Designing a minibinder against a Caulobacter Ysc84 domain protein

The target is the Ysc84 actin-binding domain-containing protein from Caulobacter sp. Root655.

Target sequence: MEGKLPDEKIDRAVKTMESWATSWPCDGEIGAVFFTATVNLHATVNGVPLKFFGNAGGIFGLGGDKIGGVLFSDNILALFFNTKTFEYHGFPHYTGVVFFDDDFNVLGHFEGDGIGLAGGLGGGLGGWNWDG

Starting binder sequence: DKDKDKDKDKEKEKEEEKELLEEIKELREVLKMMPAKTEEERQEIISLLDEVQEYYKKFHVYAKKLNDAKALHKINLKLIDIFLRAYFKLIKNQ

Modelled complex:
């Protein structure tokens, strides 16, 4: 239990993400070197420019990719102030990022596409900041 | 010239199918890199490969041909479900 997220909590997280009605355009970049990756995302939310930066450990290809997509969250303040960790998964034309707080509650997610290959699966520490 | 239009559509579909197969092949190579310390973990990785391939084929159809945002979003959520389970079971605990 401690080092794992129970299947029920993952099920609730996906249902929470499915229920979100609020979204914004979001783009960014992925850079990966085998077992590490960097994730950069940018979104303007209600006129406020936000930037996400995170470092992931996991299994990745080699390279970089520009990505574009949509950021989902019905609690943008929690996303901005409480994001501490993230999960990243990707493939040549599909990228997903899920944002968590300290207790692995889901605060938001990104669904996107890309140009080229930086595929993989991983996660780590990251956060949203004011891009000003 | 309906027959010419259908021939062009068939050629486009054949090229799109070839592209999809190549993307599926790339997906399998990336997923095969996932660590497996036990036989149970190896079987979980094989099951994940099959599930991801199924939903990526659906993603490819909706993203490239139908442009149905609601259907694409549902497929994305299924991929997120699969990858979250993989991350927490196979990678985060490493």
């Amino acid at each position: 239990m401690e080092g794992k997220l129970p299947d029920e909590k993952i099920d609730r997280a996906v249902k929470t993400m499915e229920s979100w009605a609020t979204s914004w355009p979001c783009d960014g970049e992925i850079g990966a070197v085998f077992f590490t990756a960097t994730v950069n995302l940018h979104a303007t939310v209600n006129g406020v420019p936000l930037k996400f930066f995170g470092n992931a450990g996991g299994i990745f290809g080699l390279g970089g990719d520009k990505i574009g997509g949509v950021l989902f969250s019905d609690n943008i303040l929690a996303l901005f102030f409480n994001t501490k960790t993230f999960e990243y998964h990707g493939f040549p034309h599909y990228t997903g990022v899920v944002f968590f707080d300290d207790d692995f509650n889901v605060l938001g997610h990104f669904e996107g596409d890309g140009i080229g290959l930086a595929g993989g699966l991983g996660g780590g520490l990251g956060g949203w900041n004011w891009d000003g | 010239d309906k027959d010419k239009d259908k021939d062009k559509d068939k050629e486009k579909e054949k090229e799109e199918e070839k592209e999809l197969l190549e993307e599926i092949k790339e997906l399998r190579e990336v997923l095969k890199m996932m660590p497996a310390k036990t036989e149970e973990e190896r079987q979980e990785i094989i099951s994940l490969l099959d599930e991801v391939q199924e939903y990526y084929k659906k993603f490819h159809v909706y993203a490239k041909k139908l442009n149905d945002a609601k259907a694409l979003h549902k497929i994305n959520l299924k991929l997120i479900d699969i990858f979250l389970r993989a991350y927490f079971k196979l990678i985060k605990n490493q």

All structures and binding effects described here are inferred by computation rather than measured.

The first candidate, L84Y, is predicted to bind much more weakly than the starting design. Leu84, on binder helix 3, rests against target Glu87, Val98 and Phe100, and with tyrosine there the binder cannot be placed reliably. Probably this largely hydrophobic spot has no room for a longer, rigid ring with a polar tip.

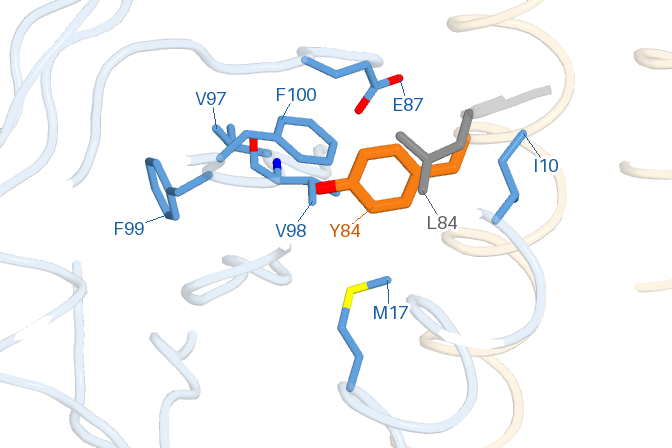
L84Y laid onto the earlier pose, with the old side chain gray, the new one orange, and target residues including Glu87, Val98 and Phe100 blue. Here and below, any dashes link polar atoms that lie close in one sampled model; some don't hold up in repeat predictions, and the text doesn't count them.

P35L, in a binder loop, is predicted to weaken binding. Proline has no steady partner, whereas leucine reaches target Ile59. Meanwhile binder Phe88, Ile91 and Lys92 let go of target Leu5, Leu121 and Phe104, respectively, so the gain seems to come at the expense of the end of helix 3.

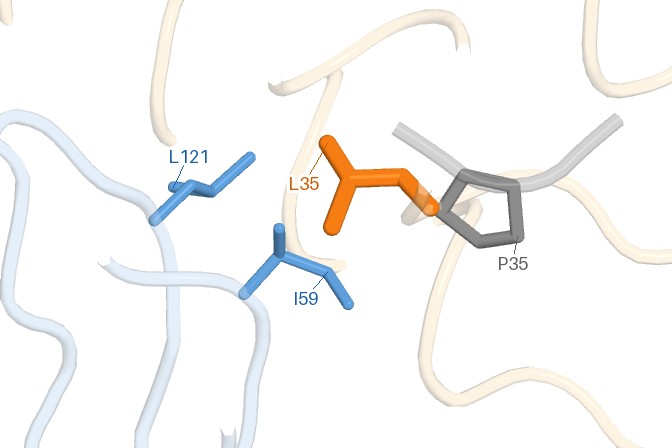
P35L with target Ile59 and Leu121.

With Y56F+F59W+L84H+F88Q, predicted affinity is far lower, and no convincing complex emerges. The helix 2 changes, at 56 and 59, stay aromatic. The other two put polar groups where binder Leu84 and Phe88 both meet target Phe100, making them the likelier culprits, though neither is tested alone.

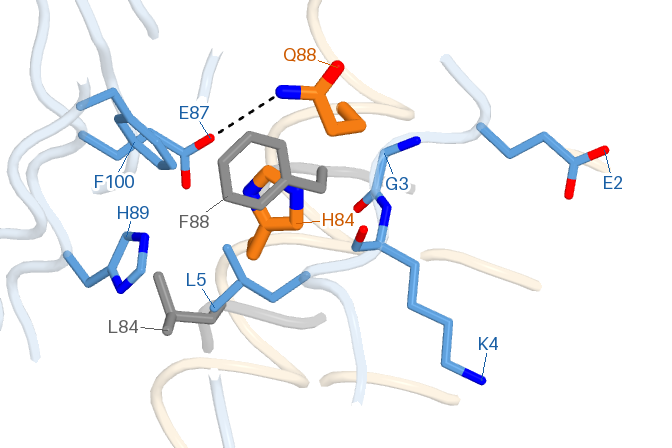
L84H and F88Q with target Leu5, Glu87, His89 and Phe100.

F88Y is predicted to strengthen binding and is kept in the parent sequence, the best design so far. Phenylalanine touches target Leu5, Phe100 and Phe104, while tyrosine lies against Pro6, perhaps because its hydroxyl prefers a more exposed setting. Elsewhere, binder Tyr56 gains target His93 and binder Phe83 gains target Tyr94, but binder Ile80 loses target His89 and His109. No single contact clearly accounts for the improvement.

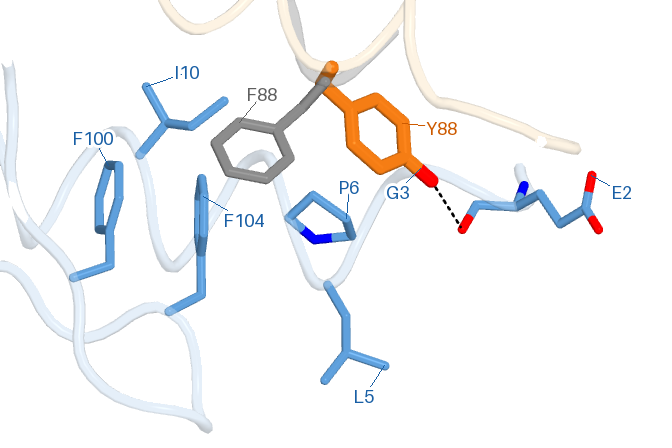
F88Y with target Leu5, Pro6, Phe100 and Phe104.

Predicted binding is reduced by N76H. On helix 3, both side chains sit against target Tyr94 and hydrogen-bond to target Glu111, and the binder even adds contacts elsewhere. The contacts leave the loss unexplained, although a compact amide may fit more comfortably than a ring.

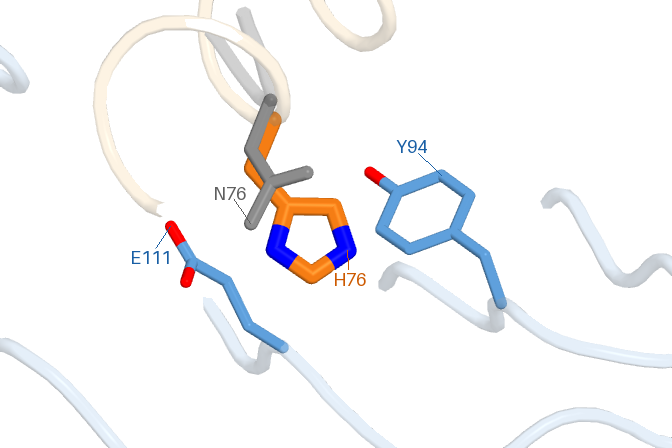
N76H with target Tyr94 and Glu111.

The candidate E16K+I46F+K57Q+F83Y is predicted to bind much more tightly and becomes the parent sequence. The binder shifts, and previously unengaged helix 2 positions find partners: Phe46 meets target Ile59, a good hydrophobic match, and the Gln57 amide hydrogen-bonds to the backbone of target Pro92. On helix 3, Tyr83 keeps target His89, Phe91 and Leu121 but gives up Tyr94. On helix 1, position 16 loses its contact with target His93.

Unchanged residues move too. Binder Glu19 and Leu20 release the target's Phe91 to His93 stretch, binder Gln53 and Tyr56 settle onto Phe91, and binder Arg28 forms a salt bridge with target Asp11. Helix 2 appears to take over this stretch from helix 1, but the credit belongs to the changes as a group.

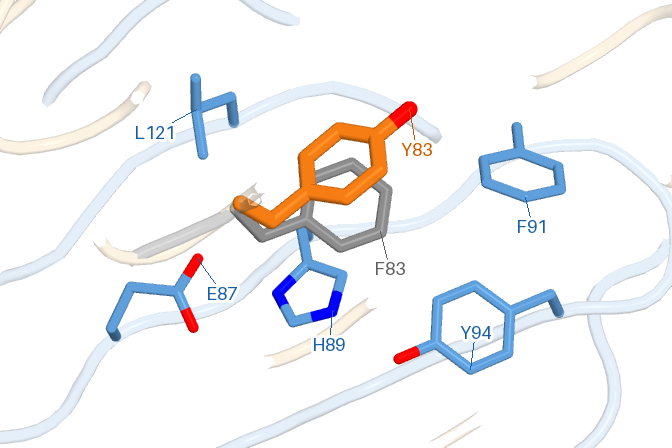
F83Y with target His89, Phe91, Tyr94 and Leu121.

H60M+I80L+A86I+K92R is predicted to weaken binding greatly, leaving no dependable pose. In the parent sequence, His60 touches target His93, and Ile80 nestles among target Met17, His89, Val98 and His109. Binder Ala86 only grazes the target, and Lys92 has no lasting contact. Different branching at 80 or extra bulk at 86 could spoil the fit, but the effects cannot be separated.

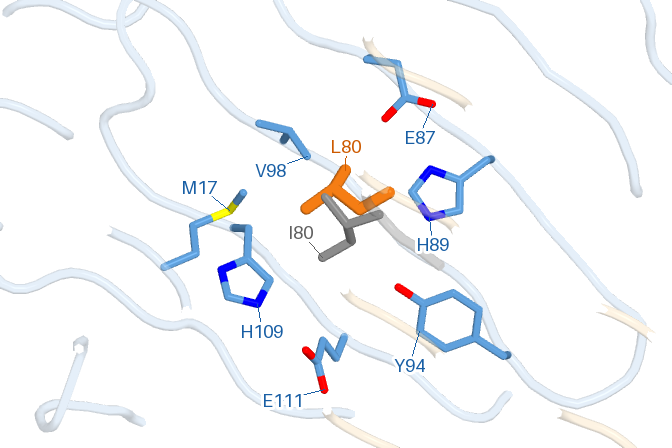
I80L with target Met17, His89, Val98 and His109.

For Q53R+Q57F+L84Q+Y88F, predicted binding is sharply reduced and the binder's placement is uncertain. Phenylalanine cannot make Gln57's hydrogen bond to target Pro92, and glutamine at 84 brings a polar group to where leucine meets target Ile10 and Phe100. Either could be costly, as could disturbing Gln53 on target Phe91 or reverting Tyr88, which now lies against target Met1 and Leu5.

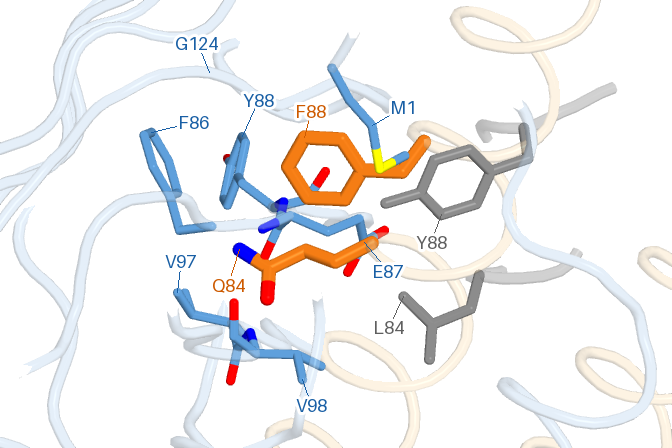
L84Q and Y88F laid onto the earlier pose, with target Met1, Glu87 and Val98.

Y56Q+N76K+I80S+Y83D gives a far lower predicted affinity, with no well-defined complex. It strips away the Tyr56 and Tyr83 rings that contact target Phe91, makes hydrophobic position 80 small and polar, and replaces the asparagine bonded to target Glu111. Losing so much nonpolar surface at once is a plausible cause.

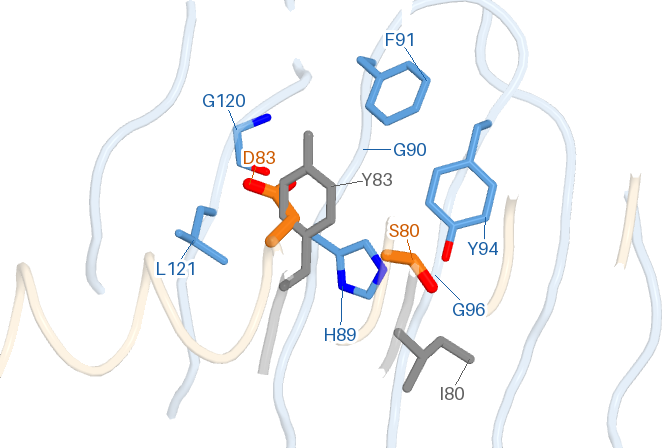
I80S and Y83D laid onto the earlier pose, with target His89, Phe91, Tyr94 and Leu121.

F46Y+I80M+R85G+L90V is predicted to bind far more weakly, and no trustworthy arrangement is found. Binder Arg85 forms salt bridges with target Asp7 and Asp11 and leans on Ile10. Glycine can do none of this and also tends to destabilize helices, so it is a natural suspect, though the accompanying changes may contribute.

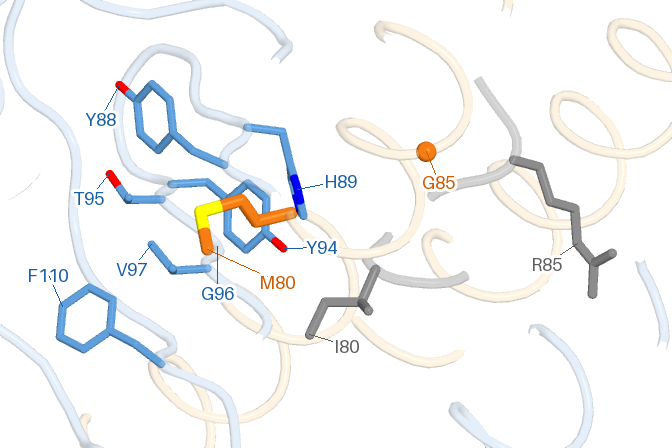
I80M and R85G laid onto the earlier pose, with target His89, Tyr94 and Gly96.

Predicted affinity is lower with F46Y+I80M+A86G+N93L. Binder Tyr46 still touches target Ile59, while Met80 keeps target Met17 and His109 but trades His89 and Val98 for Gly96. Neither Gly86 nor Leu93 holds on to the target, and binder Ile91 loses target Gly58 and Ile59. Since F46Y+I80M is shared with the previous candidate, the milder loss here suggests that R85G, L90V or both add to the damage there.

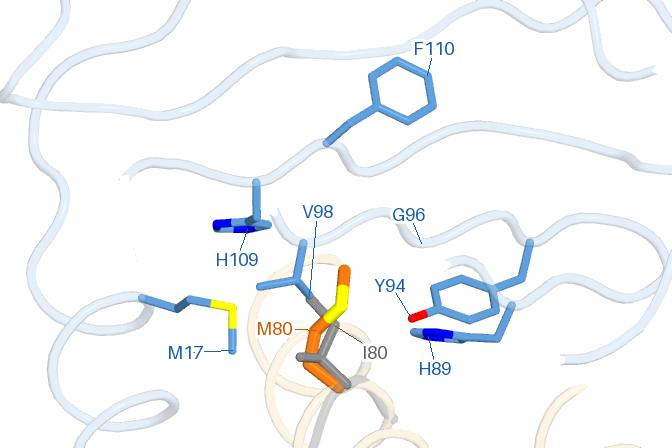
I80M with target Met17, His89, Gly96, Val98 and His109.

N76H, tried on the current parent sequence, is predicted to weaken binding severely. Binder Asn76 still contacts target Tyr94 and Glu111, but this time the histidine variant cannot be positioned with any certainty. Losses in both backgrounds support a preference for asparagine, and the shifted binder may have less room to accommodate a ring.

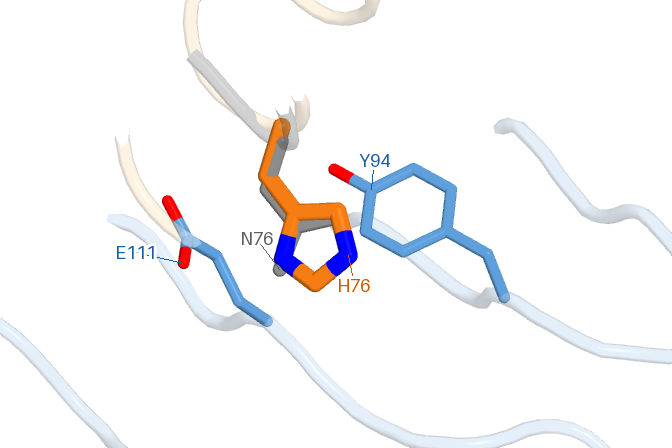
N76H beside target Tyr94 and Glu111.

With L77I, predicted binding is essentially unchanged, and the parent sequence keeps leucine. Either side chain on helix 3 lies against target Met17 and Glu18, and isoleucine also reaches His109 without evident benefit. This site seems to tolerate a difference in branching.

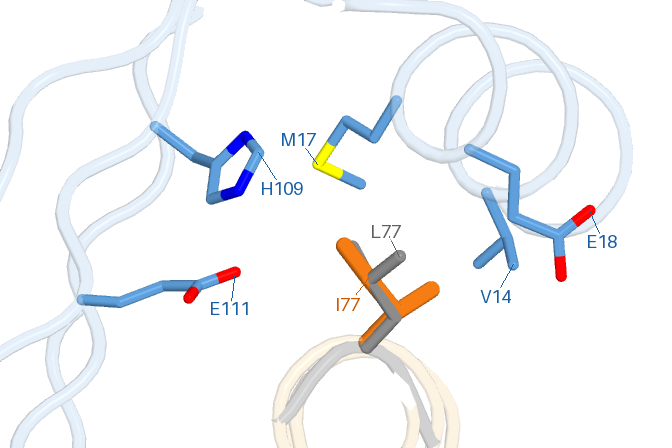
L77I with target Met17, Glu18 and His109.

K32R+Y87Q+Y88F+I91L greatly reduces predicted binding and leaves the pose unresolved. Binder Tyr87 lies across target Glu87, Leu121, Gly122 and Gly123, where the glycines offer a flat surface that should suit a ring better than glutamine. That may be the main loss, but Tyr88 is also reverted and Ile91 is reshaped beside target Gly58 and Ile59. Binder Lys32 only brushes target Asp7.

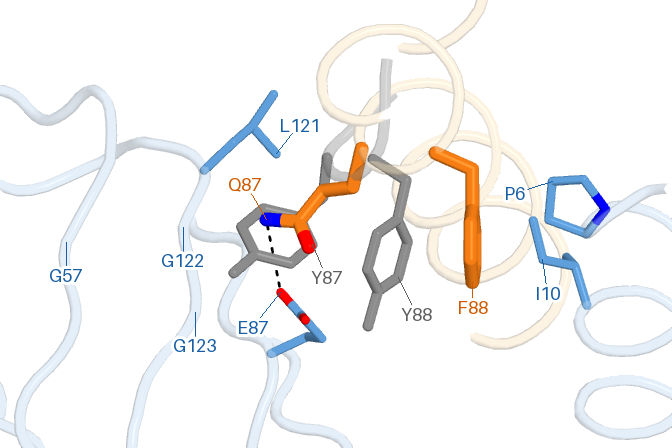
Y87Q and Y88F with target Pro6, Glu87, Leu121, Gly122 and Gly123.

The loop change K37D is predicted to make the binder bind much more weakly. Neither residue has a steady target contact, yet the salt bridge from binder Arg28 to target Asp11 disappears, as do Gln57's hydrogen bond to target Pro92 and Tyr56's contact with target Tyr94. The effect looks indirect, possibly through altered loop geometry or longer-range repulsion from acidic target residues.

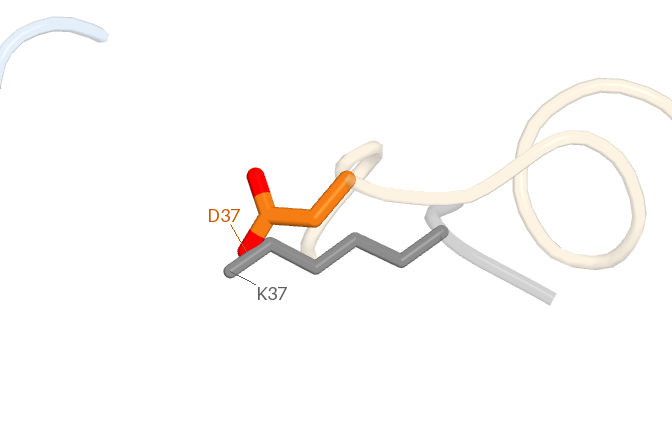
K37D, with no target residue near enough to be drawn.

Predicted affinity is far lower for E23K, on helix 1. Glutamate makes no lasting contact, whereas lysine reaches target Phe91 and Pro92 and hydrogen-bonds to the backbone of Gly116 and Gly119. The binder shifts, however, separating its Arg28, Phe46 and Gln53 from target Asp11, Ile59 and Phe91, respectively. The new contacts apparently do not repay those losses.

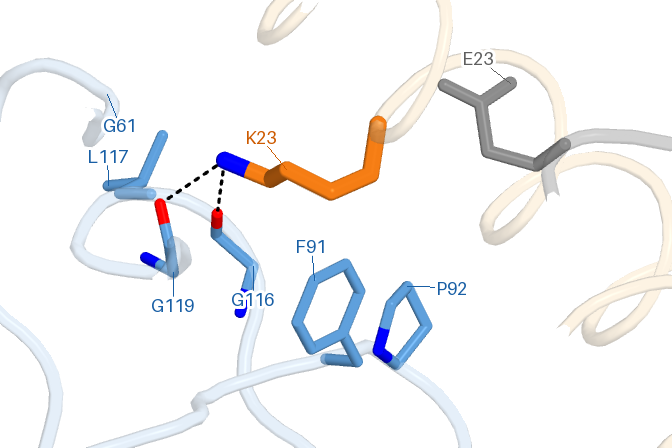
E23K with the old binder laid onto the new pose, near target Phe91, Pro92, Gly116 and Gly119.

L79R+R85Y+Y87F+I91R is predicted to weaken binding drastically, with no credible bound arrangement. Arginines replace Leu79, which meets target Phe91 and Tyr94, and Ile91, which meets target Gly58 and Ile59. Meanwhile the arginine paired with target Asp7 and Asp11 is removed. Charge thus arrives at nonpolar sites and leaves a site that suits it, a likely explanation that leaves the role of binder Tyr87's hydroxyl open.

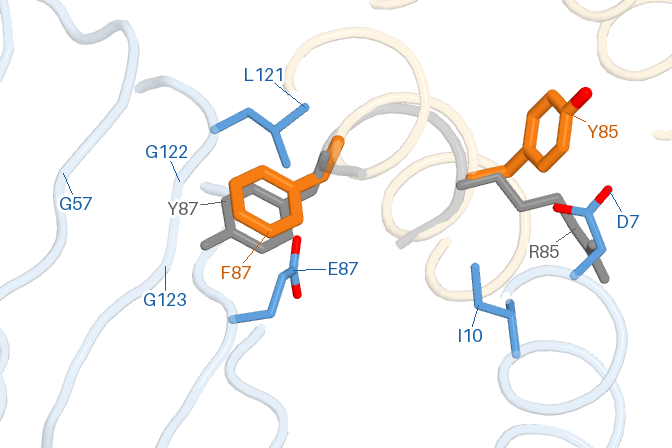
Y87F and R85Y with target Asp7, Ile10, Glu87 and Leu121.

The best design overall carries E16K+I46F+K57Q+F83Y+Y88 in place of the starting residues, that is, F88Y followed by the four-change set. It is predicted to bind far more tightly than the starting design, and its interface is modelled with confidence.

Final binder sequence: DKDKDKDKDKEKEKEKEKELLEEIKELREVLKMMPAKTEEERQEIFSLLDEVQEYYQKFHVYAKKLNDAKALHKINLKLIDIYLRAYYKLIKNQ

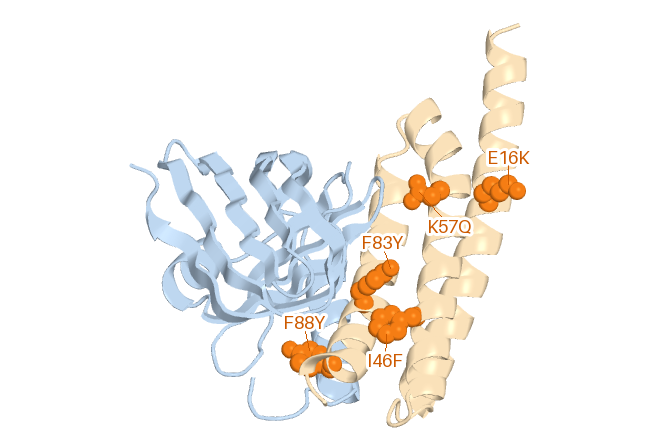
The final complex, with the target pale blue, the binder pale orange and side chains that differ from the start as orange spheres.

The predictions favor a binder whose helix 3 presents a closely fitted hydrophobic face: Ile80 against target Met17 and Val98, Leu84 against target Ile10 and Phe100, and leucine or isoleucine at 77. Around these, they favor Leu79 and Tyr83 by target Phe91, Tyr87 over target Gly122 and Gly123, Tyr88 by the target's N terminus, and Ile91 by target Ile59. The favored polar anchors are binder His73 and Asn76 for target Glu111, and arginines at 28 and 85 for the target's acidic Asp7 and Asp11 patch. Helix 2 broadens the interface, with Phe46 on target Ile59 and with Tyr56 and Gln57 bonded to the backbone of target His93 and Pro92, though these positions are only varied in combination.

The single changes argue against tyrosine at 84, histidine at 76, leucine at 35 and charge reversals at 23 and 37. The combined ones suggest avoiding polar residues on the hydrophobic face and keeping Arg85. An added contact does not by itself improve predicted binding, especially when established ones are lost along the way.